The surface this nanobody covers is built from helices and neighbouring loops, where leucines and tryptophans lie among arginines and acidic side chains. It belongs to an RNA polymerase sigma-70 region 4 domain-containing protein from Kribbella. Every structure and binding effect described here is computed, not measured.

Target sequence: MSYDRALVEHLLPTLWDPGAVYGVPVPTAPPADMPKGSTNKKEGNVLFAHLADIRAGWFETDLTDNERRALLLRFGLDWTESEIATNQGTSQSRISVRLYTGVGKIVAQLNGGEFVEDAA

Starting nanobody: QVQLVESGGGSAQPGGSLRLSCAVSGSDFSVSMAGWFRQAPGKQRELVARISSRRGKTNYADSVKGRFTISRDNGWNTVYLQSNSLKPEDSAVYYCNVMELDDENGLILQYWGQGTQVTVSS

This is the structural model for those sequences.
């Protein structure tokens, strides 16, 4: 499967919040008016695969301790970047970069690639 | 130690109202997420409403939008669910859920109440 940042950011809360599963977008899900007898039943399998993949990505990705905690606070507890910055003794802009890097590492892990930051 | 005690359940007529309360003790002010779930007999537990303490962002199940309102007091001592325009299909056991950061261990801890029954006459 192919993952992007937006999908990973939607999936991360499901690691901690049982209610977040109902808010995860299912892009392959047909509209409610689709004819019966199609492959509608595949949407449950896609969601299950996403949930399994994000769990694996969370534990398998080589995140620093600061990245892991920032992601947990942001996506698990819905802290703002300013609140995380105070918690980690740094600026909001550094937290923004830390979260971006952490999500990027997870995206790369899930797609079977390595995370590479832009040289610029 | 965090403890959750739900109250405010009971019987209602269709179109009536109930206000559910979840008393939270042993928690500090950093609790960031709370919610109400429900489970009817023979059905899976489902999300009813969620509130974030940091931004006050709320989420509702489609089946309750416009009828139910989740809120909390400033100290997170109590989380409320105002349940209006009740229908027989709202009958269920309602559970409070609270999420708290365990900073020492880098974990998010979840706490659940024991549930309060809501019964709407058919």

Residues are numbered sequentially along each chain, without an antibody numbering scheme. Each design is made from, and compared with, the best so far: the current lead.

## Design 1: Position 108

Does I108L, in the binder's CDR3 loop, reduce affinity for the target?

Result: No, predicted affinity stays about the same. Neither version settles into a reliable pose, so contacts offer no explanation. The starting nanobody remains the lead.

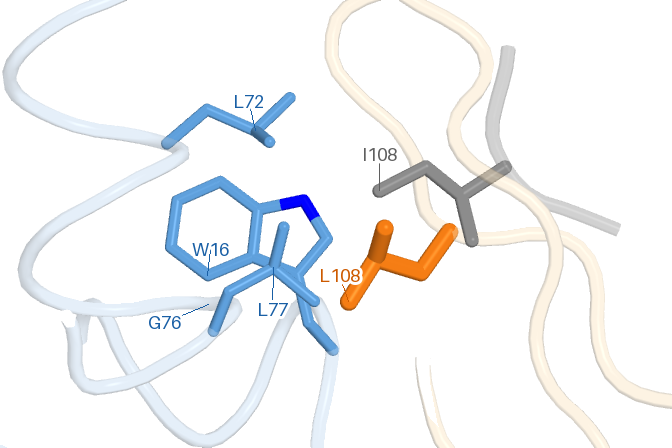
I108L (old side chain gray, new orange) near target Trp16, Leu72 and Leu77 (blue), with the old binder laid onto the new pose. The close-ups each come from a single predicted structure, whose polar contacts are dashed; some don't hold up in repeat predictions, and the text doesn't count them.

## Design 2: All three loops

After S32A/R54Q/L101N, one mutation in each CDR, does the binder bind more or less avidly?

Result: Less avidly, the prediction suggests. With no dependable pose and three simultaneous mutations, the cause is unclear. All three are dropped.

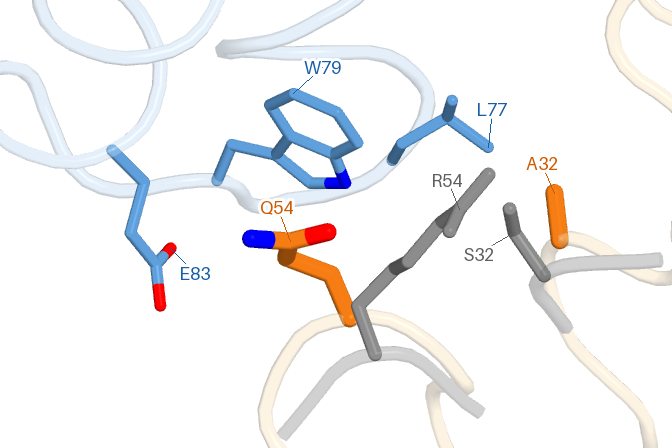
R54Q and S32A near target Leu77, Trp79 and Glu83, with the old binder laid onto the new pose.

## Design 3: Tyrosine in CDR3

What consequence does I108Y have for binding?

Result: Predicted binding becomes weaker. Tyrosine is bulkier and more polar than isoleucine, but the binder's placement is too uncertain to say which matters. Ile108 stays.

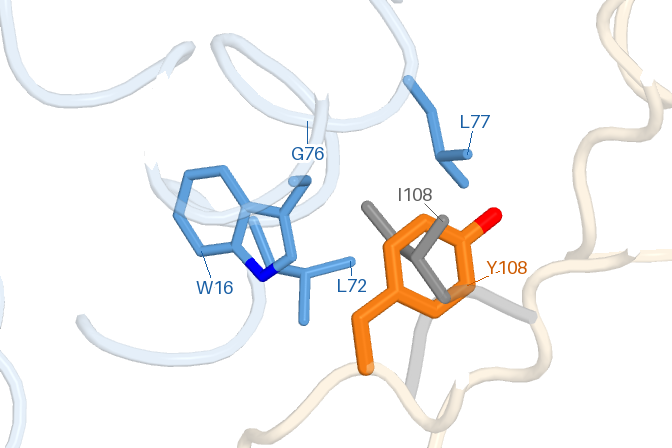
I108Y beside target Trp16, Leu72, Gly76 and Leu77.

## Design 4: Nonpolar side chains

Does S52I/L101F/G106L, spanning CDR2 and CDR3, reduce affinity?

Result: No, it raises predicted affinity greatly, and a well-defined pose emerges. Binder Phe101 lies against target Arg69, Leu72, Leu73 and Leu77. Binder Leu106 meets target Asp65, Arg68 and Arg69, while Ile52 rests on target Asp78.

An aromatic ring plausibly suits the leucine cluster, and leucine can cover the arginines' carbon stems as glycine cannot. The credit cannot be divided, and all three enter the new lead.

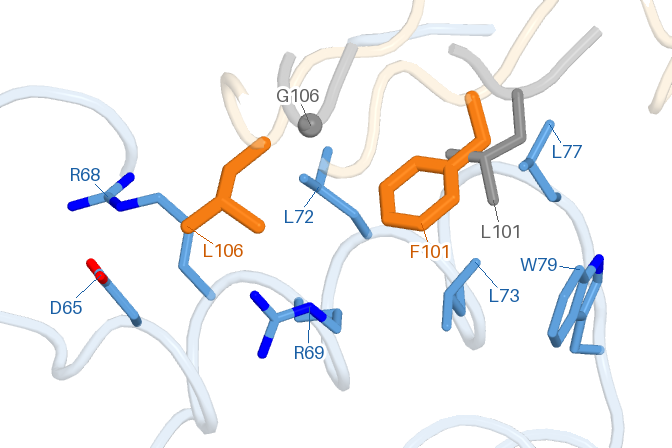
L101F and G106L with target Asp65, Arg68, Arg69, Leu72, Leu73 and Leu77.

## Design 5: Along CDR3

After N97Q/F101L/L106N/L107F, does the binder hold on more or less avidly?

Result: Far less avidly, as modelled, so the current lead stands. Binder Leu101 keeps target Leu73 and Leu77 but loses Arg69 and Leu72, which binder Asn106 only grazes. The salt bridge from binder Asp103 to target Arg69 also disappears. Binder positions 97 and 107 remain marginal, so thinner packing at 101 and 106 is the likelier cause.

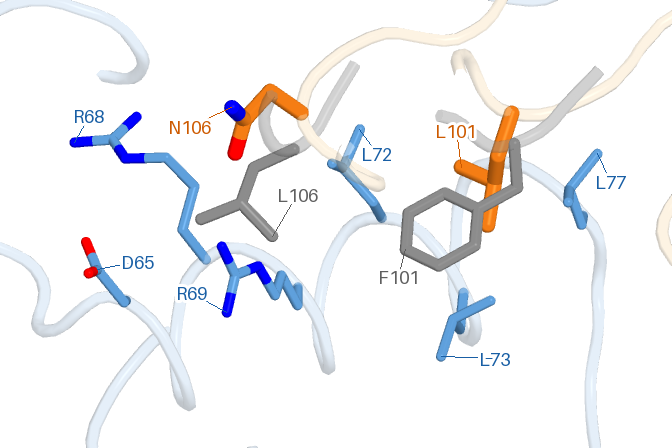
F101L and L106N with target Asp65, Arg69, Leu72, Leu73 and Leu77.

## Design 6: Valine in CDR2

What does R54V do to binding?

Result: Predicted binding becomes stronger, and Val54 joins the lead. Like the arginine, it sits against target Trp79 and Glu83, but it gives up a salt bridge to Glu83. Binder Arg55 also loses contact with target Thr80. A compact nonpolar group may suit the tryptophan better, though the contacts alone do not explain the gain.

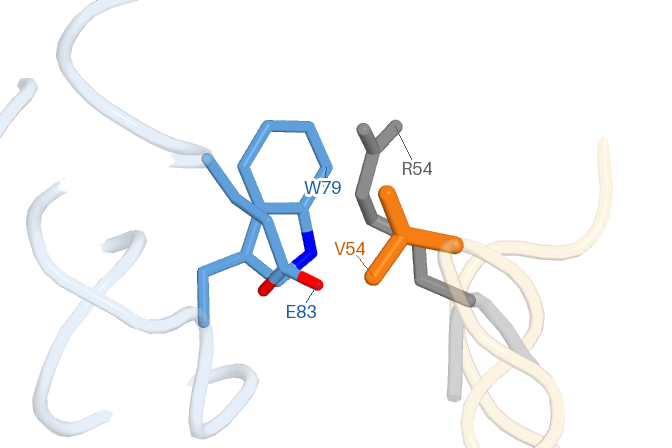
R54V beside target Trp79 and Glu83.

## Design 7: Lysine and two rings

Does L106K/I108F/Q110Y, all in CDR3, reduce affinity?

Result: Yes, predicted affinity falls sharply, and no reliable pose remains. In the current lead, which is kept, Leu106 touches target Asp65 and Arg69, and Ile108 nestles among target Trp16, Leu72, Gly76 and Leu77. Binder Gln110 contacts target Pro18 and hydrogen-bonds to the Trp16 backbone. Lysine may be repelled by Arg69, and the rings may not fit.

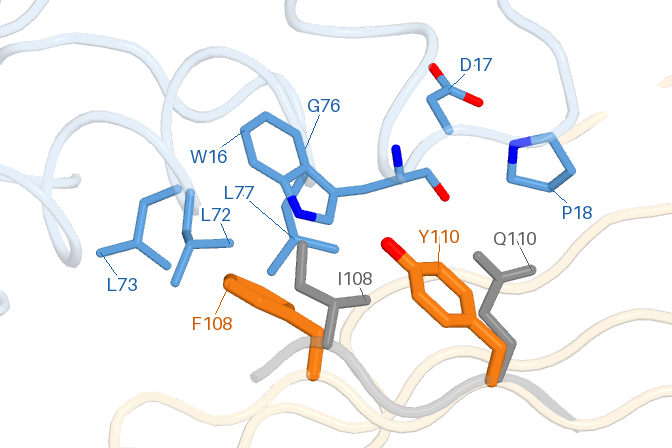
Q110Y and I108F, laid onto the earlier pose, near target Trp16, Pro18, Leu72 and Leu77.

## Design 8: Rearranging charges

After R55D/K57R/M99K/L107R, across CDR2 and CDR3, is binding more or less avid?

Result: More avid, by prediction, and this becomes the lead. Where binder Lys57 only brushed target Asp78, Arg57 hydrogen-bonds to its backbone and forms salt bridges with both Asp78 and Glu83. Binder Lys99 keeps methionine's contact with target Leu77 and trades Pro18 for a hydrogen bond to the Trp16 backbone.

These gains apparently outweigh the costs. Binder Asp55 loses arginine's bonds to target Asp78 and Glu83, and puts a like charge near the latter. Binder Phe37 leaves target Gly19, and binder Arg50 loses its salt bridge to target Asp17. Binder position 107 stays peripheral.

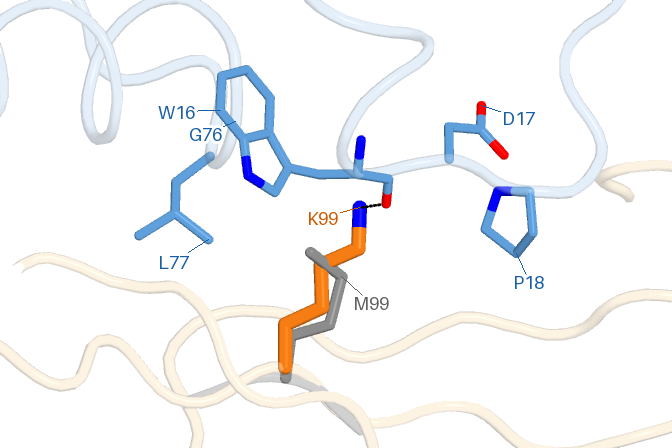
M99K with target Trp16, Asp17, Pro18 and Leu77.

## Design 9: A glycine in, a glycine out

What consequence does F29G/G56E/N105K, one mutation per CDR, have for binding?

Result: Essentially none is predicted. These positions make no lasting target contact before or after. A hydrogen bond appears between binder Gln44 and target Tyr22 without evident benefit, and the lead is unchanged.

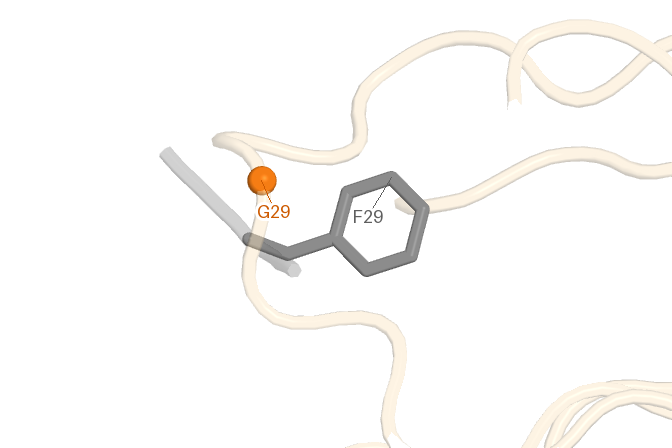
F29G, with the old binder laid onto the new pose and no target residue close enough to draw.

## Design 10: Position 29 alone

Does F29G by itself reduce affinity?

Result: No, computed affinity stays about where it is. Neither residue at this CDR1 position steadily engages the target, which probably explains the indifference. The lead keeps Phe29.

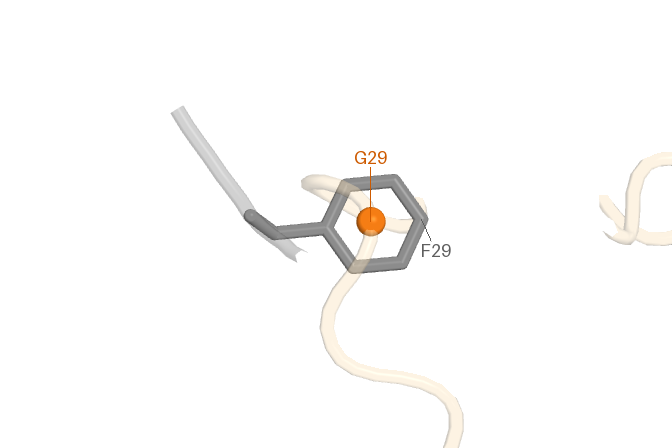
F29G, with no target residue close enough to draw.

## Design 11: CDR1 and CDR3

After S32D/K99N/R107F, does the binder bind more or less avidly?

Result: Less avidly, it seems from the prediction, so these mutations are dropped. Binder Asn99 loses the hydrogen bond to target Trp16 and scarcely reaches Leu77. Binder Asp32 still contacts that leucine, but a charge beside it may be costly. Binder Phe107, like the arginine, only skims target Leu72.

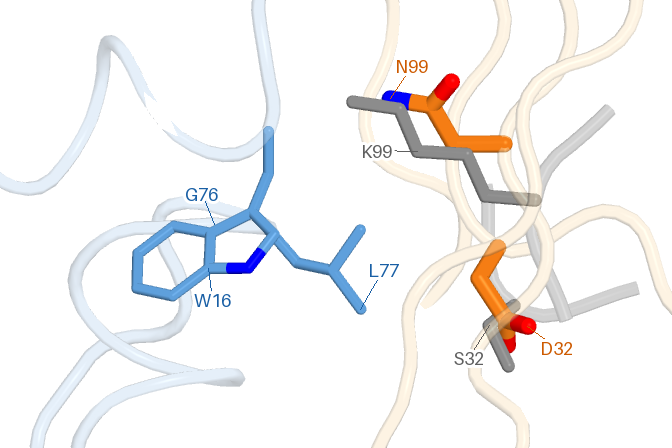
K99N and S32D near target Trp16, Gly76 and Leu77.

## Design 12: Relocating aromatics

How does F101S/D103Y/I108Y, within CDR3, affect binding?

Result: Predicted binding becomes much weaker, and the pose turns uncertain. The binder gives up its ring on the target's leucines and its salt bridge to target Arg69, and takes on the tyrosine already disfavored in design 3. Any of these could contribute. The current lead stands.

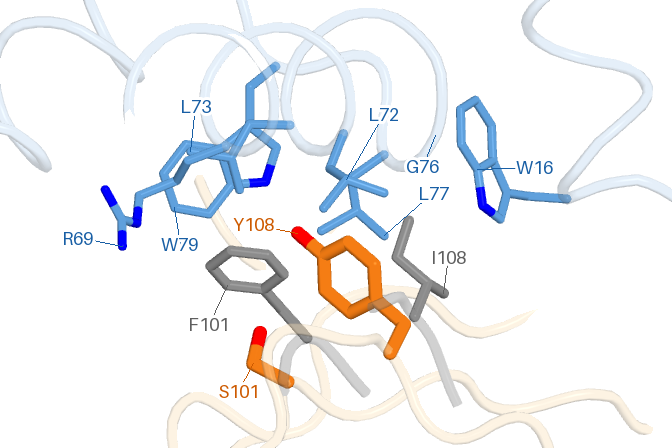
I108Y and F101S, laid onto the earlier pose, near target Trp16, Arg69, Leu72 and Leu77.

## Design 13: Branched chains and an acid

Does K99I/F101I/L106E/R107L, again in CDR3, reduce affinity?

Result: Yes, modelled affinity drops steeply, leaving no trustworthy pose. Isoleucine may cover the target's leucines less fully than Phe101. Binder Glu106 could pair with the target's arginines, but it also replaces nonpolar packing with an acid near target Asp65. The causes cannot be separated, and nothing is kept.

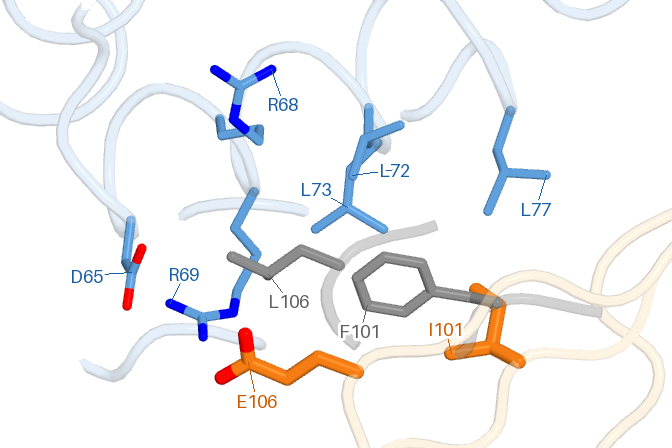
L106E and F101I, laid onto the earlier pose, near target Asp65, Arg68, Arg69 and Leu73.

## Design 14: Shape and polarity

After S32T/L106I/R107L/I108H, in CDR1 and CDR3, is binding more or less avid?

Result: Far less avid, by computation, and the binder cannot be placed reliably. A polar histidine where Ile108 met the target's tryptophan and leucines is a plausible culprit, although reshaping binder positions 32 and 106 may also disturb packing. The lead is unchanged.

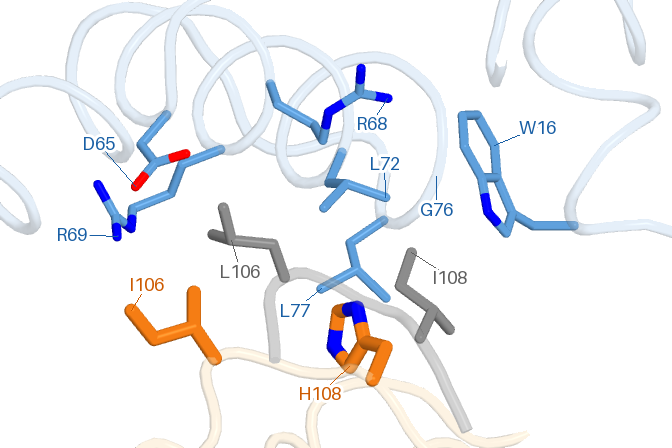
I108H and L106I, laid onto the earlier pose, near target Trp16, Arg69, Leu72 and Leu77.

## Design 15: Position 56 alone

What consequence does G56E have for binding?

Result: Little or none is predicted. This CDR2 position has no persistent target contact as either glycine or glutamate. Gly56 stays.

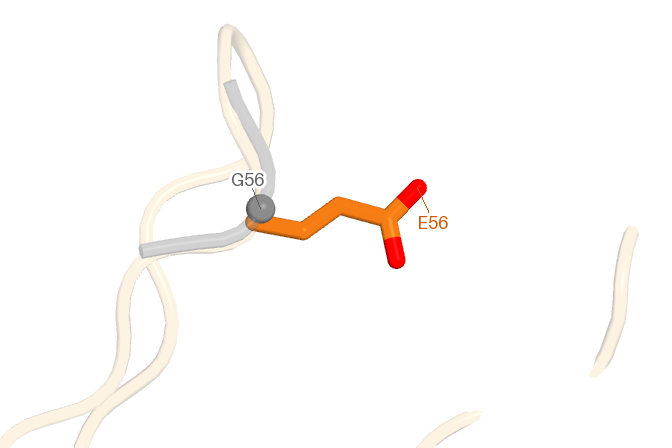
G56E, with no target residue near enough to show.

## Design 16: Alanine in CDR2

Does S53A reduce affinity?

Result: No, expected affinity is about the same. Neither side chain has a steady partner on the target, so the hydroxyl seems dispensable. The lead retains Ser53.

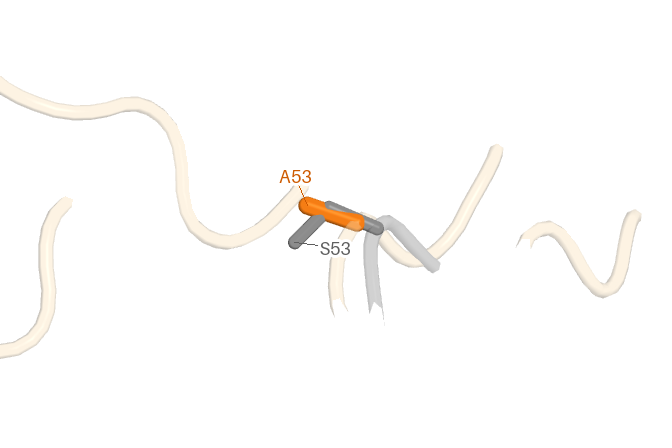
S53A, with no target residue within drawing range.

## Design 17: Two bases and an acid

After K99L/D103E/R107I in CDR3, does the binder bind more or less avidly?

Result: Apparently neither; predicted binding looks unchanged, and the current lead stays. Binder Leu99 exchanges the Trp16 hydrogen bond for contact with target Pro18, keeping Leu77. Binder Glu103 preserves the salt bridge to target Arg69, and Ile107 remains marginal.

Elsewhere, binder Phe37 gains target Gly19 and Tyr22, and binder Arg45 also reaches Tyr22. Binder Leu106 loses target Arg68, and Gln110 its hydrogen bond to target Trp16. Gains and losses may cancel.

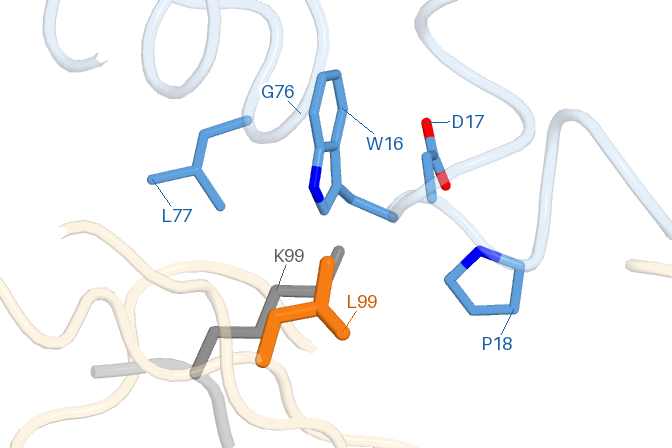
K99L with target Trp16, Asp17, Pro18 and Leu77.

## What this target wants

The best design overall is design 8, which carries S52I/R54V/R55D/K57R/M99K/L101F/G106L/L107R. It has a confidently modelled interface and is predicted to bind far better than the start.

Final sequence: QVQLVESGGGSAQPGGSLRLSCAVSGSDFSVSMAGWFRQAPGKQRELVARIISVDGRTNYADSVKGRFTISRDNGWNTVYLQSNSLKPEDSAVYYCNVKEFDDENLRILQYWGQGTQVTVSS

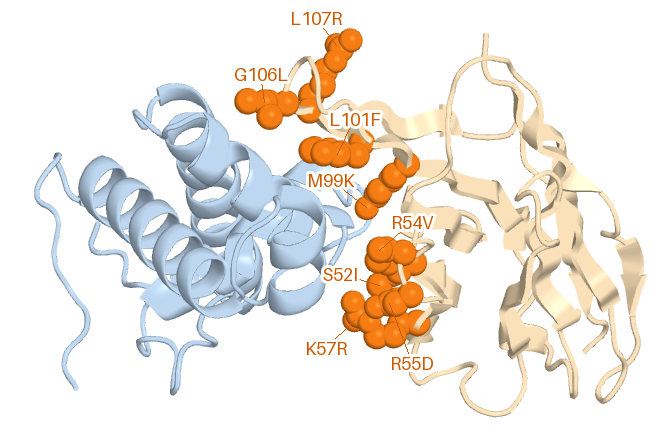
The final complex, with the target pale blue, the binder pale orange and side chains that differ from the start as orange spheres.

The predictions favor a nonpolar CDR3 core: Phe101 on the target's leucine cluster, Leu106 against target Arg68 and Arg69, and an aliphatic residue such as Ile108 beside target Trp16. Around it, they favor an acid at binder position 103 for target Arg69, and accept lysine or leucine at 99 against target Leu77. In CDR2, they favor valine at 54 beside target Trp79, with Ile52 on target Asp78 and Arg57 bridging target Asp78 and Glu83. Only Val54's benefit is isolated; the rest is inferred from grouped mutations.

The predictions argue against smaller side chains at binder position 101, polar ones at 106 and rings at 108. Binder positions 29, 53, 56 and 105 lack steady contacts and appear to tolerate the changes tried without rewarding them.